# Nanobody design against Cas2

The target was the CRISPR-associated endoribonuclease Cas2 from Haliscomenobacteraceae.

Target sequence: MHLISYDIQDDALRLQLAKLLIQFGLHRIQYSVFMGRLKASRLPKLQKALQSLQAGKRWHSEDSIMLLPLHQYSEDNLEFIGPLPDRWLEITEKIHTLIL

Starting nanobody, numbered sequentially like the target: QVQLVESGGGLVQAGDSLRLSCAASGRTSSIGQVAWFRQAPGKEREFVAAINLSIGPTYYADSVRGRFTISKDNAKNTVNLRMNSLKSEDTAIYYCAASLFYIFSNKFSAKNFAYWGQGTQVTVSS

Co-folded model of the target and the binder:
């Protein structure tokens, strides 16, 4: 499980980043927060794509992207307070726990 | 969880080179990023250099760019800071720091790093 949070000033770059994260199979859980599972071979590819955005003309000096691989304990204890994001049970693989 | 130990500090003359090492132990596979910070007497802790342990990008403070090199030694499981052309202004306690995050930013704050070493003194005399 991976969590991505970002703070991007430029609207076009922020949209481009969101599309990139969706292409990698991540799901939006908050306005600037994405989450999902990445195969180990995909993580370096995503990081290189993020570095390319950082090197681009639309990147402002105050912009940031943070990427967190969640370890198993954090995955098992992950909770969402408020209206559940779309496909939350599928994203977190909790559908068996909640149904039963 | 993660323990960091710095080594390689000491007293050197202006113009000399010095190599610091940061040894990591514990859950080192969870470390996304390692950085060096420094703190001169009476000053706030400042960013020096950082390295992304997955794909390798390095970041430097403007004051050290071109003089300092951060690198990872996979065989020794250390992150090194090679400091060339040292100046008296480089005199500080140098800290190794680690984050579980991969951070893509032009600015690195000490607040981004959860794990810290004890520090190693570097003194540059004229």
């Amino acid at each position: 499980m991976h969590l991505i949070s970002y703070d991007i000033q430029d609207d076009a770059l922020r949209l481009q980043l969101a599309k990139l994260l969706i292409q990698f199979g991540l799901h939006r859980i908050q306005y600037s927060v994405f989450m999902g599972r990445l195969k180990a071979s995909r993580l370096p590819k995503l990081q290189k794509a993020l570095q390319s955005l950082q090197a681009g003309k639309r990147w402002h000096s105050e912009d940031s992207i943070m990427l967190l691989p969640l370890h198993q304990y954090s995955e098992d204890n992950l909770e969402f307070i408020g209206p559940l994001p779309d496909r939350w049970l599928e994203i977190t693989e909790k559908i068996h726990t909640l149904i039963l | 969880q993660v323990q960091l130990v710095e080594s390689g500090g000491g007293l050197v003359q202006a113009g000399d080179s010095l190599r610091l090492s940061c040894a990591a132990s514990g859950r080192t596979s969870s470390i996304g990023q390692v950085a060096w910070f420094r703190q001169a007497p009476g000053k706030e802790r400042e960013f020096v250099a950082a390295i992304n342990l997955s794909i390798g990008p390095t970041y430097y403070a403007d004051s050290v760019r071109g003089r300092f090199t951060i690198s990872k030694d996979n065989a020794k499981n250390t992150v090194n800071l090679r400091m060339n052309s040292l100046k008296s202004e480089d005199t500080a306690i140098y800290y190794c720091a680690a984050s579980l995050f991969y951070i893509f930013s032009n600015k690195f704050s000490a607040k981004n790093f959860a794990y810290w070493g004890q520090g190693t003194q570097v003194t540059v005399s004229s």

All structures and binding effects described here were predicted by computation, not measured in a laboratory.

## CDR3 along the target's strand and helix

Ser105Tyr, in the nanobody's CDR3, ranked far worse than the starting design, which remained the baseline. The serine's backbone had hydrogen-bonded to Gln54 on the target's helix. With tyrosine, the complex could not be modelled reliably, so a poor fit for the ring was only a possible explanation.

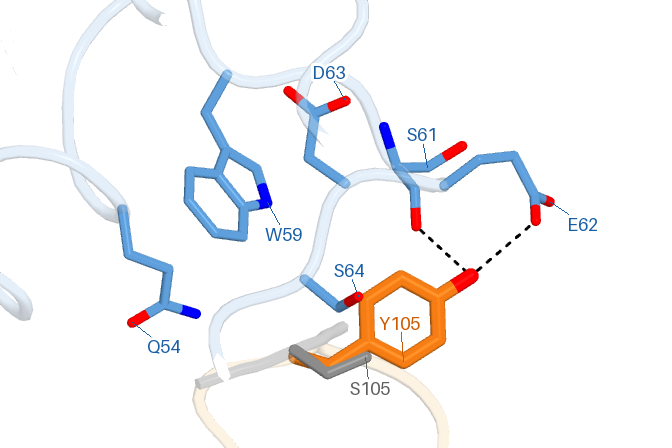
Ser105Tyr near target Gln54, Trp59 and Ser64, with the old side chain gray, the new one orange and target residues blue. Throughout, dashed lines are the polar contacts of just the one model drawn; the text counts only contacts that most of the models share.

Leu100Val, also in CDR3, was predicted to be deleterious. Leucine had grazed Leu67, Leu68 and Pro69 on the target's strand, whereas the shorter valine settled against Leu68 alone. That closer hydrophobic contact brought no overall gain.

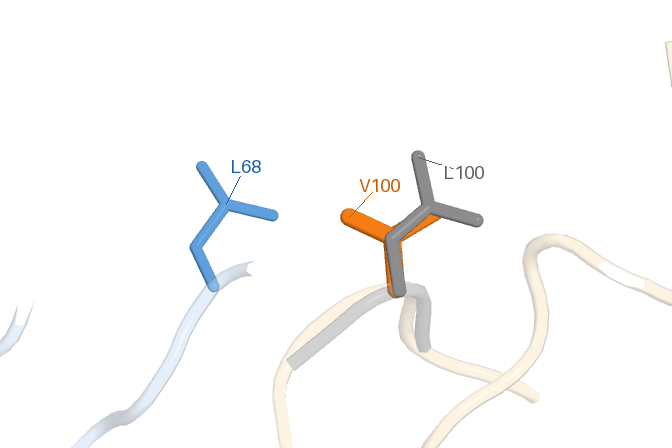
Leu100Val beside target Leu68.

The variant combining Tyr102Asp and Ser105Gln was expected to be a much weaker binder. Tyr102 had rested against the target's Gln47, Leu67 and Pro69 and formed a backbone-to-backbone hydrogen bond with Leu67, while Ser105 had bonded to Gln54. No dependable binding arrangement emerged. A small, charged aspartate seemed ill suited to the tyrosine's largely nonpolar surroundings, but either replacement could have been responsible.

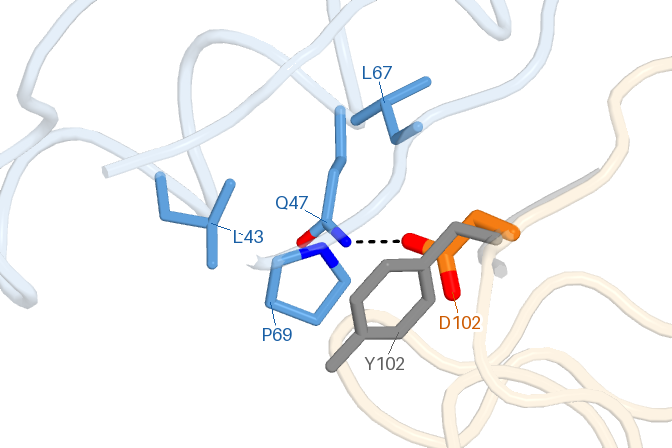
Tyr102Asp with target Leu43, Gln47, Leu67 and Pro69.

Phe101Met and Asn112Leu, made together in CDR3, were predicted to be beneficial. Methionine kept the phenylalanine's contacts with the target's Met66 and Leu68. Leucine reached Met66, where asparagine had made no lasting contact, although the binder's Asn106 lost its hydrogen bond to target Gln54. Better coverage of the strand's hydrophobic side chains may have helped, but neither replacement was tested alone. Both were carried forward as the new baseline.

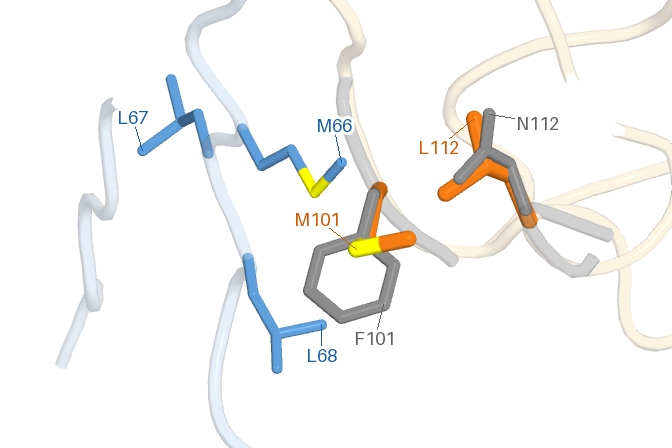
Phe101Met and Asn112Leu with target Met66, Leu67 and Leu68.

Tyr102Trp ranked far worse than this baseline. Tyrosine had bridged the target's helix at Gln47 and its strand at Leu67 and Pro69, but the tryptophan variant could not be placed with confidence. Aromatic character alone was apparently insufficient, perhaps because the site required tyrosine's particular shape.

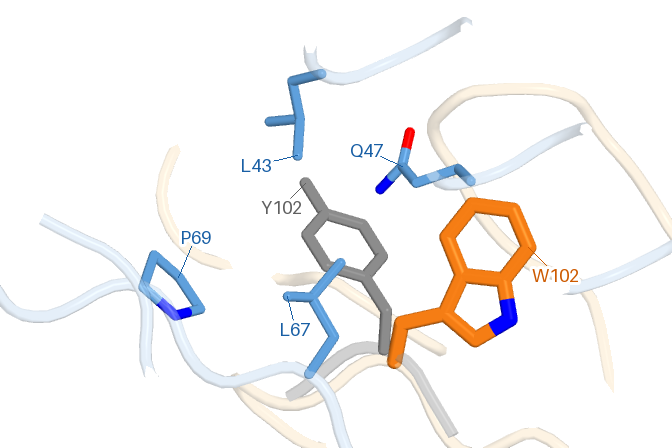
Tyr102Trp among target Leu43, Gln47, Leu67 and Pro69.

Ser105Asn was predicted to be strongly deleterious. In place of a complex with the serine's backbone bonded to target Gln54, it gave no trustworthy model. Even a modest, polar replacement was therefore poorly tolerated, for reasons the contacts did not reveal.

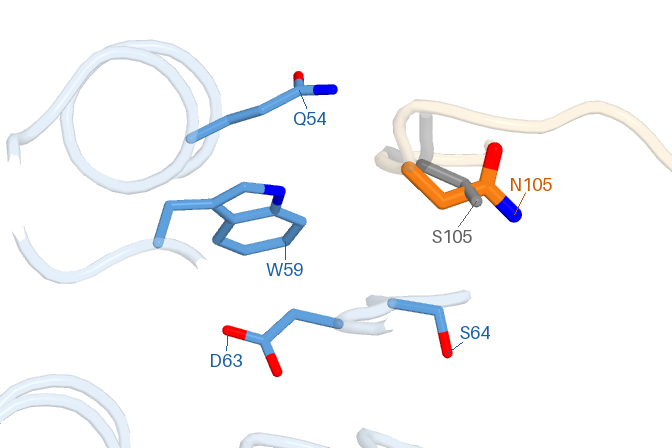
Ser105Asn with target Gln54, Trp59, Asp63 and Ser64.

## CDR3 beside the target's loop

Lys107Asn was predicted to be neutral and was not retained. Lysine had lain against the target's Glu62 and formed a salt bridge with it. Asparagine instead hydrogen-bonded to the backbone of target Ser61, so one polar interaction might have compensated for the other.

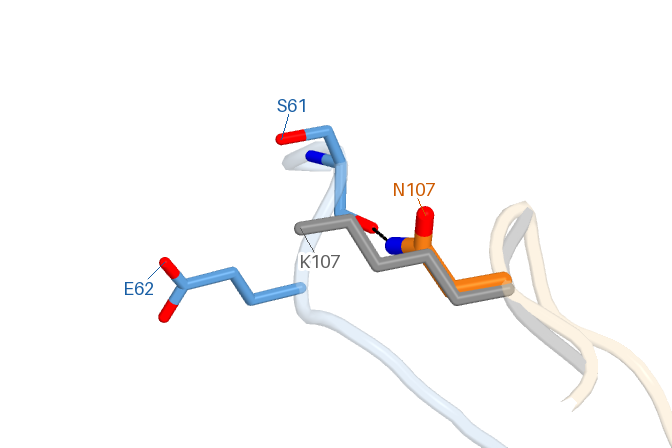
Lys107Asn beside target Ser61 and Glu62.

Lys107Ile also ranked about level with the baseline, which stayed unchanged. Isoleucine gave up the salt bridge and only brushed the target's Ser61. Since it offered no substitute polar bond, the simpler inference was that the salt bridge contributed little, as often happens with charge pairs exposed to water.

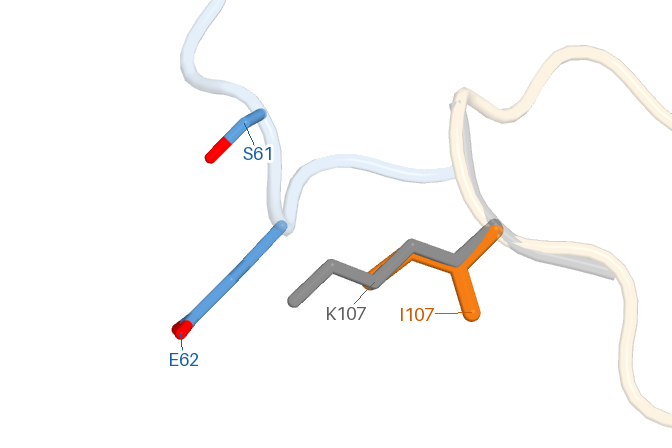
Lys107Ile beside target Ser61 and Glu62.

## CDR2 and the strand-facing part of CDR3

With Asn52Thr in CDR2 and Leu100Asp in CDR3, the nanobody was expected to be a weaker binder. Threonine lost the asparagine's hydrogen bond to target Gln47. Aspartate skimmed the target's Leu68 and Pro69, as leucine had, along with Leu67 and His71, and the binder's Leu112 lost contact with target Met66. The missing bond and a charge beside nonpolar residues were both plausible costs.

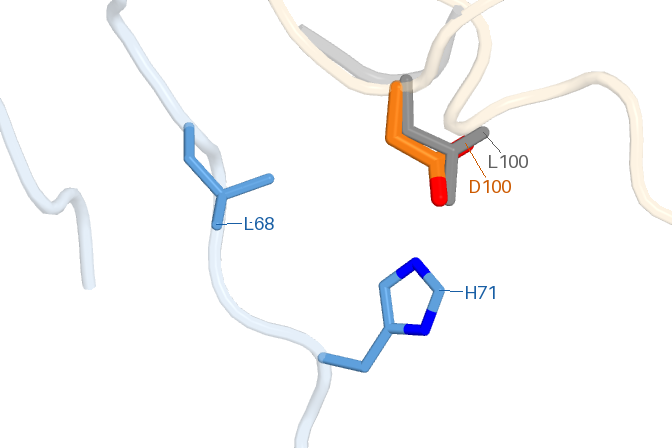
Leu100Asp near target Leu68 and His71.

Pairing Asn52Thr with Leu100Met ranked far worse than the baseline. Methionine preserved leucine's faint contact with the target's Leu68 and Pro69, while the bond to Gln47 and Leu112's contact with Met66 again disappeared. Suspicion fell on the shared Asn52Thr, though it was never isolated. The contacts did not explain why methionine fared worse than aspartate.

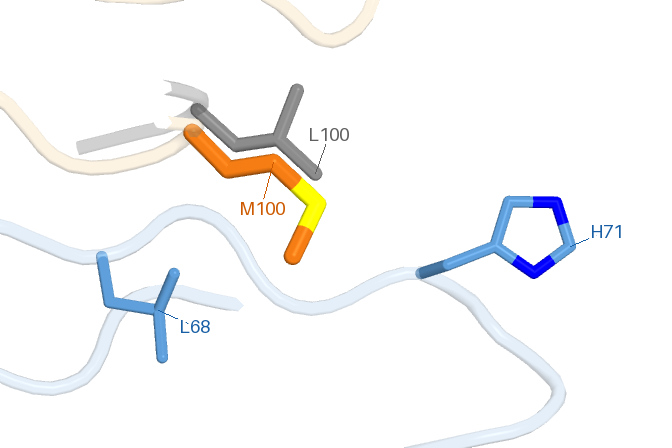
Leu100Met near target Leu68 and His71.

Leu100Ile alone was predicted to be neutral and was not kept. Isoleucine turned leucine's glancing contacts into a firmer one with target Leu68, while the binder's Leu112 lost touch with target Met66. Valine had also reached Leu68 but ranked worse against the earlier baseline, which suggested that leucine's size mattered more than that contact.

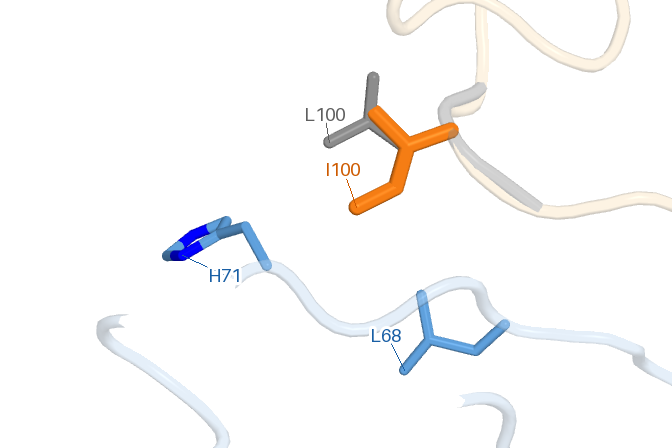
Leu100Ile near target Leu68 and His71.

Ile103Trp with Ser105Ile ranked about the same as the baseline and was set aside. Ile103 had only grazed the target's Ile65, whereas tryptophan lay against Met66. Ile105 kept the backbone bond to target Gln54 and added contact with Ser64. The binder's Asn106 regained its bond to Gln54, but its Tyr59 lost one, and its Lys107 and Leu112 no longer nestled against Glu62 and Met66, respectively. Gains and losses may have cancelled. Position 105 could evidently hold something larger than serine, at least alongside Trp103.

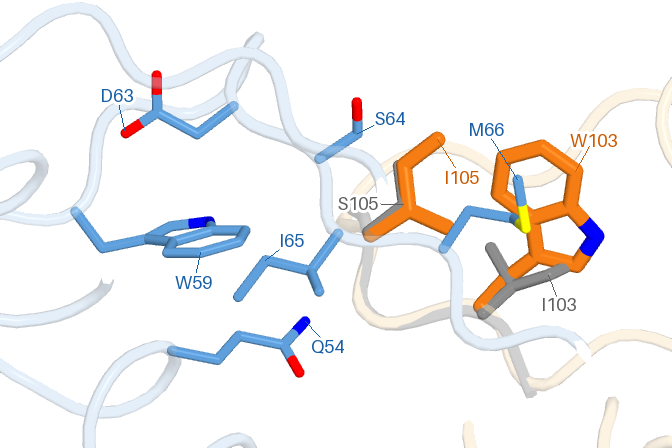
Ser105Ile and Ile103Trp with target Gln54, Ser64, Ile65 and Met66.

## CDR1 and the helix-facing residues

Gln33Met, in CDR1, was expected to give a stronger binder and became the baseline. Neither glutamine nor methionine made persistent contact with the target, so the contacts did not explain the gain. The more hydrophobic side chain might have supported the nanobody's own binding loops.

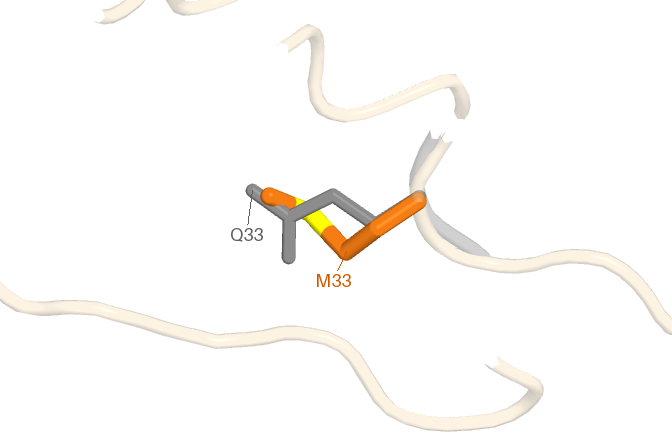
Gln33Met, with no target residue close enough to be drawn.

Ser54Asp in CDR2, together with Ile103Glu in CDR3, was predicted to be highly deleterious. Aspartate kept the serine's hydrogen bond to target Gln47 and pressed more closely against that residue. Glutamate, like isoleucine, lightly touched target Ile65, and also brushed Ser64. The binder's Tyr102 and Leu112 lost their contacts with Pro69 and Met66, respectively. Stripping water from carboxylates without positive partners could have been costly, but the two effects could not be separated.

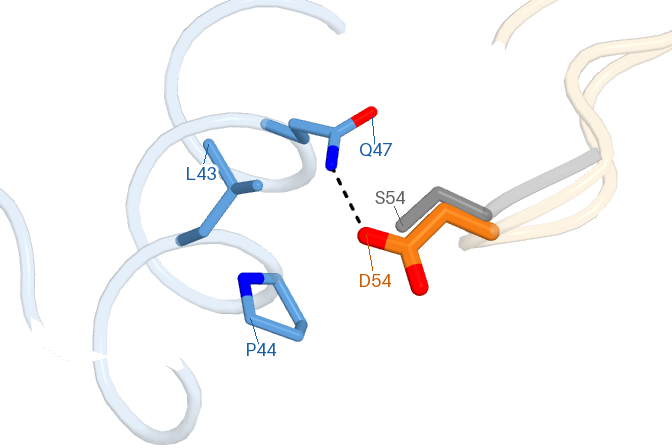
Ser54Asp with target Leu43, Pro44 and Gln47.

Phe104Trp ranked worse. Phenylalanine had sat among the target's Gln47, Leu50, Gln51 and Ile65, with a backbone-to-backbone bond to Ile65. Tryptophan kept these interactions, reached Gln54 and Leu67, and hydrogen-bonded to Gln51. The binder's Ser54, Tyr59 and Ile103 also gained close contacts. However, its Asn52 and Ser54 lost their hydrogen bonds to Gln47, and its Ile55 lost contact with target Pro44. The larger ring appeared to gain contact at the expense of CDR2's fit along the helix.

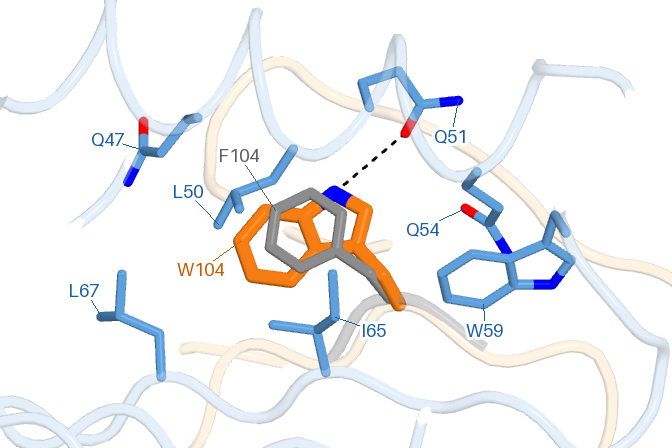
Phe104Trp among target Gln47, Leu50, Gln51, Gln54, Ile65 and Leu67.

The Ser105Asp variant was expected to be a far weaker binder. Aspartate retained the backbone bond to target Gln54 and added contact with Ser64. The neighboring Asn106 of the binder gained a bond to Gln54 but lost both its bond to target Trp59 and its contact with Ser61. The neutral variant containing Ile105 had made the same gains without these losses, suggesting that Asn106's hold on the target's loop mattered.

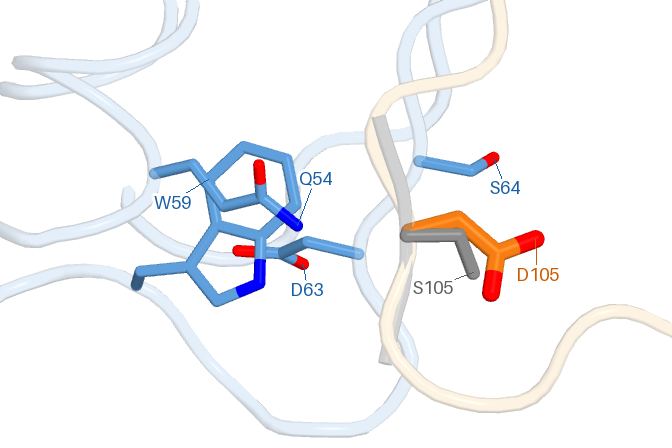
Ser105Asp with target Gln54, Trp59, Asp63 and Ser64.

## The interface as a whole

The best design carried Gln33Met, Phe101Met and Asn112Leu. It ranked far better than the starting nanobody, and its interface was modelled with confidence, including a hydrogen bond from Arg27 in CDR1 to target His71.

Final sequence: QVQLVESGGGLVQAGDSLRLSCAASGRTSSIGMVAWFRQAPGKEREFVAAINLSIGPTYYADSVRGRFTISKDNAKNTVNLRMNSLKSEDTAIYYCAASLMYIFSNKFSAKLFAYWGQGTQVTVSS

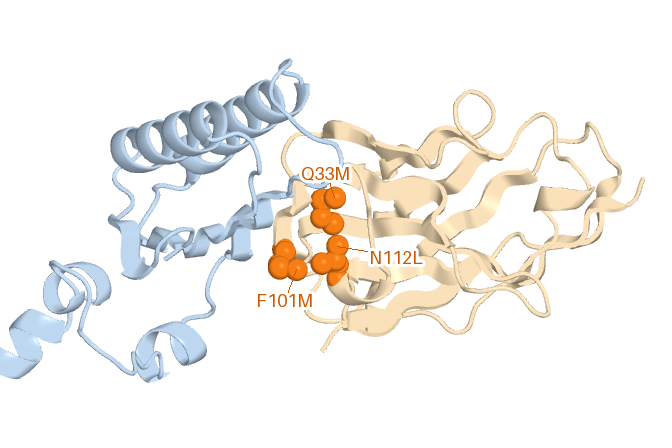
The final complex, with the target pale blue, the binder pale orange and the side chains that differ from the start as orange spheres.

The predictions favored a CDR3 bonded to the target's strand through the backbones of Tyr102 and Phe104, with both rings reaching toward the helix and neither enlarged to tryptophan. They favored hydrophobic cover for target Met66 and Leu68, supplied jointly by Met101 and Leu112, with leucine or isoleucine at binder position 100 and methionine at 33.

Along the target's helix, the favored designs kept the binder's polar Asn52 and Ser54 bonded to Gln47, with nonpolar Ile55 and Pro57 alongside and Tyr59 bonded to Gln54. Serine was the safest choice at binder position 105, where tyrosine, asparagine and aspartate were strongly disfavored, and Asn106 was best left bonded to target Trp59. Binder position 107 did not need a positive charge. Every variant that introduced an acidic residue ranked worse, though most carried another replacement too, and added contacts were not favored when they came at the cost of the bonds to Gln47 or Trp59.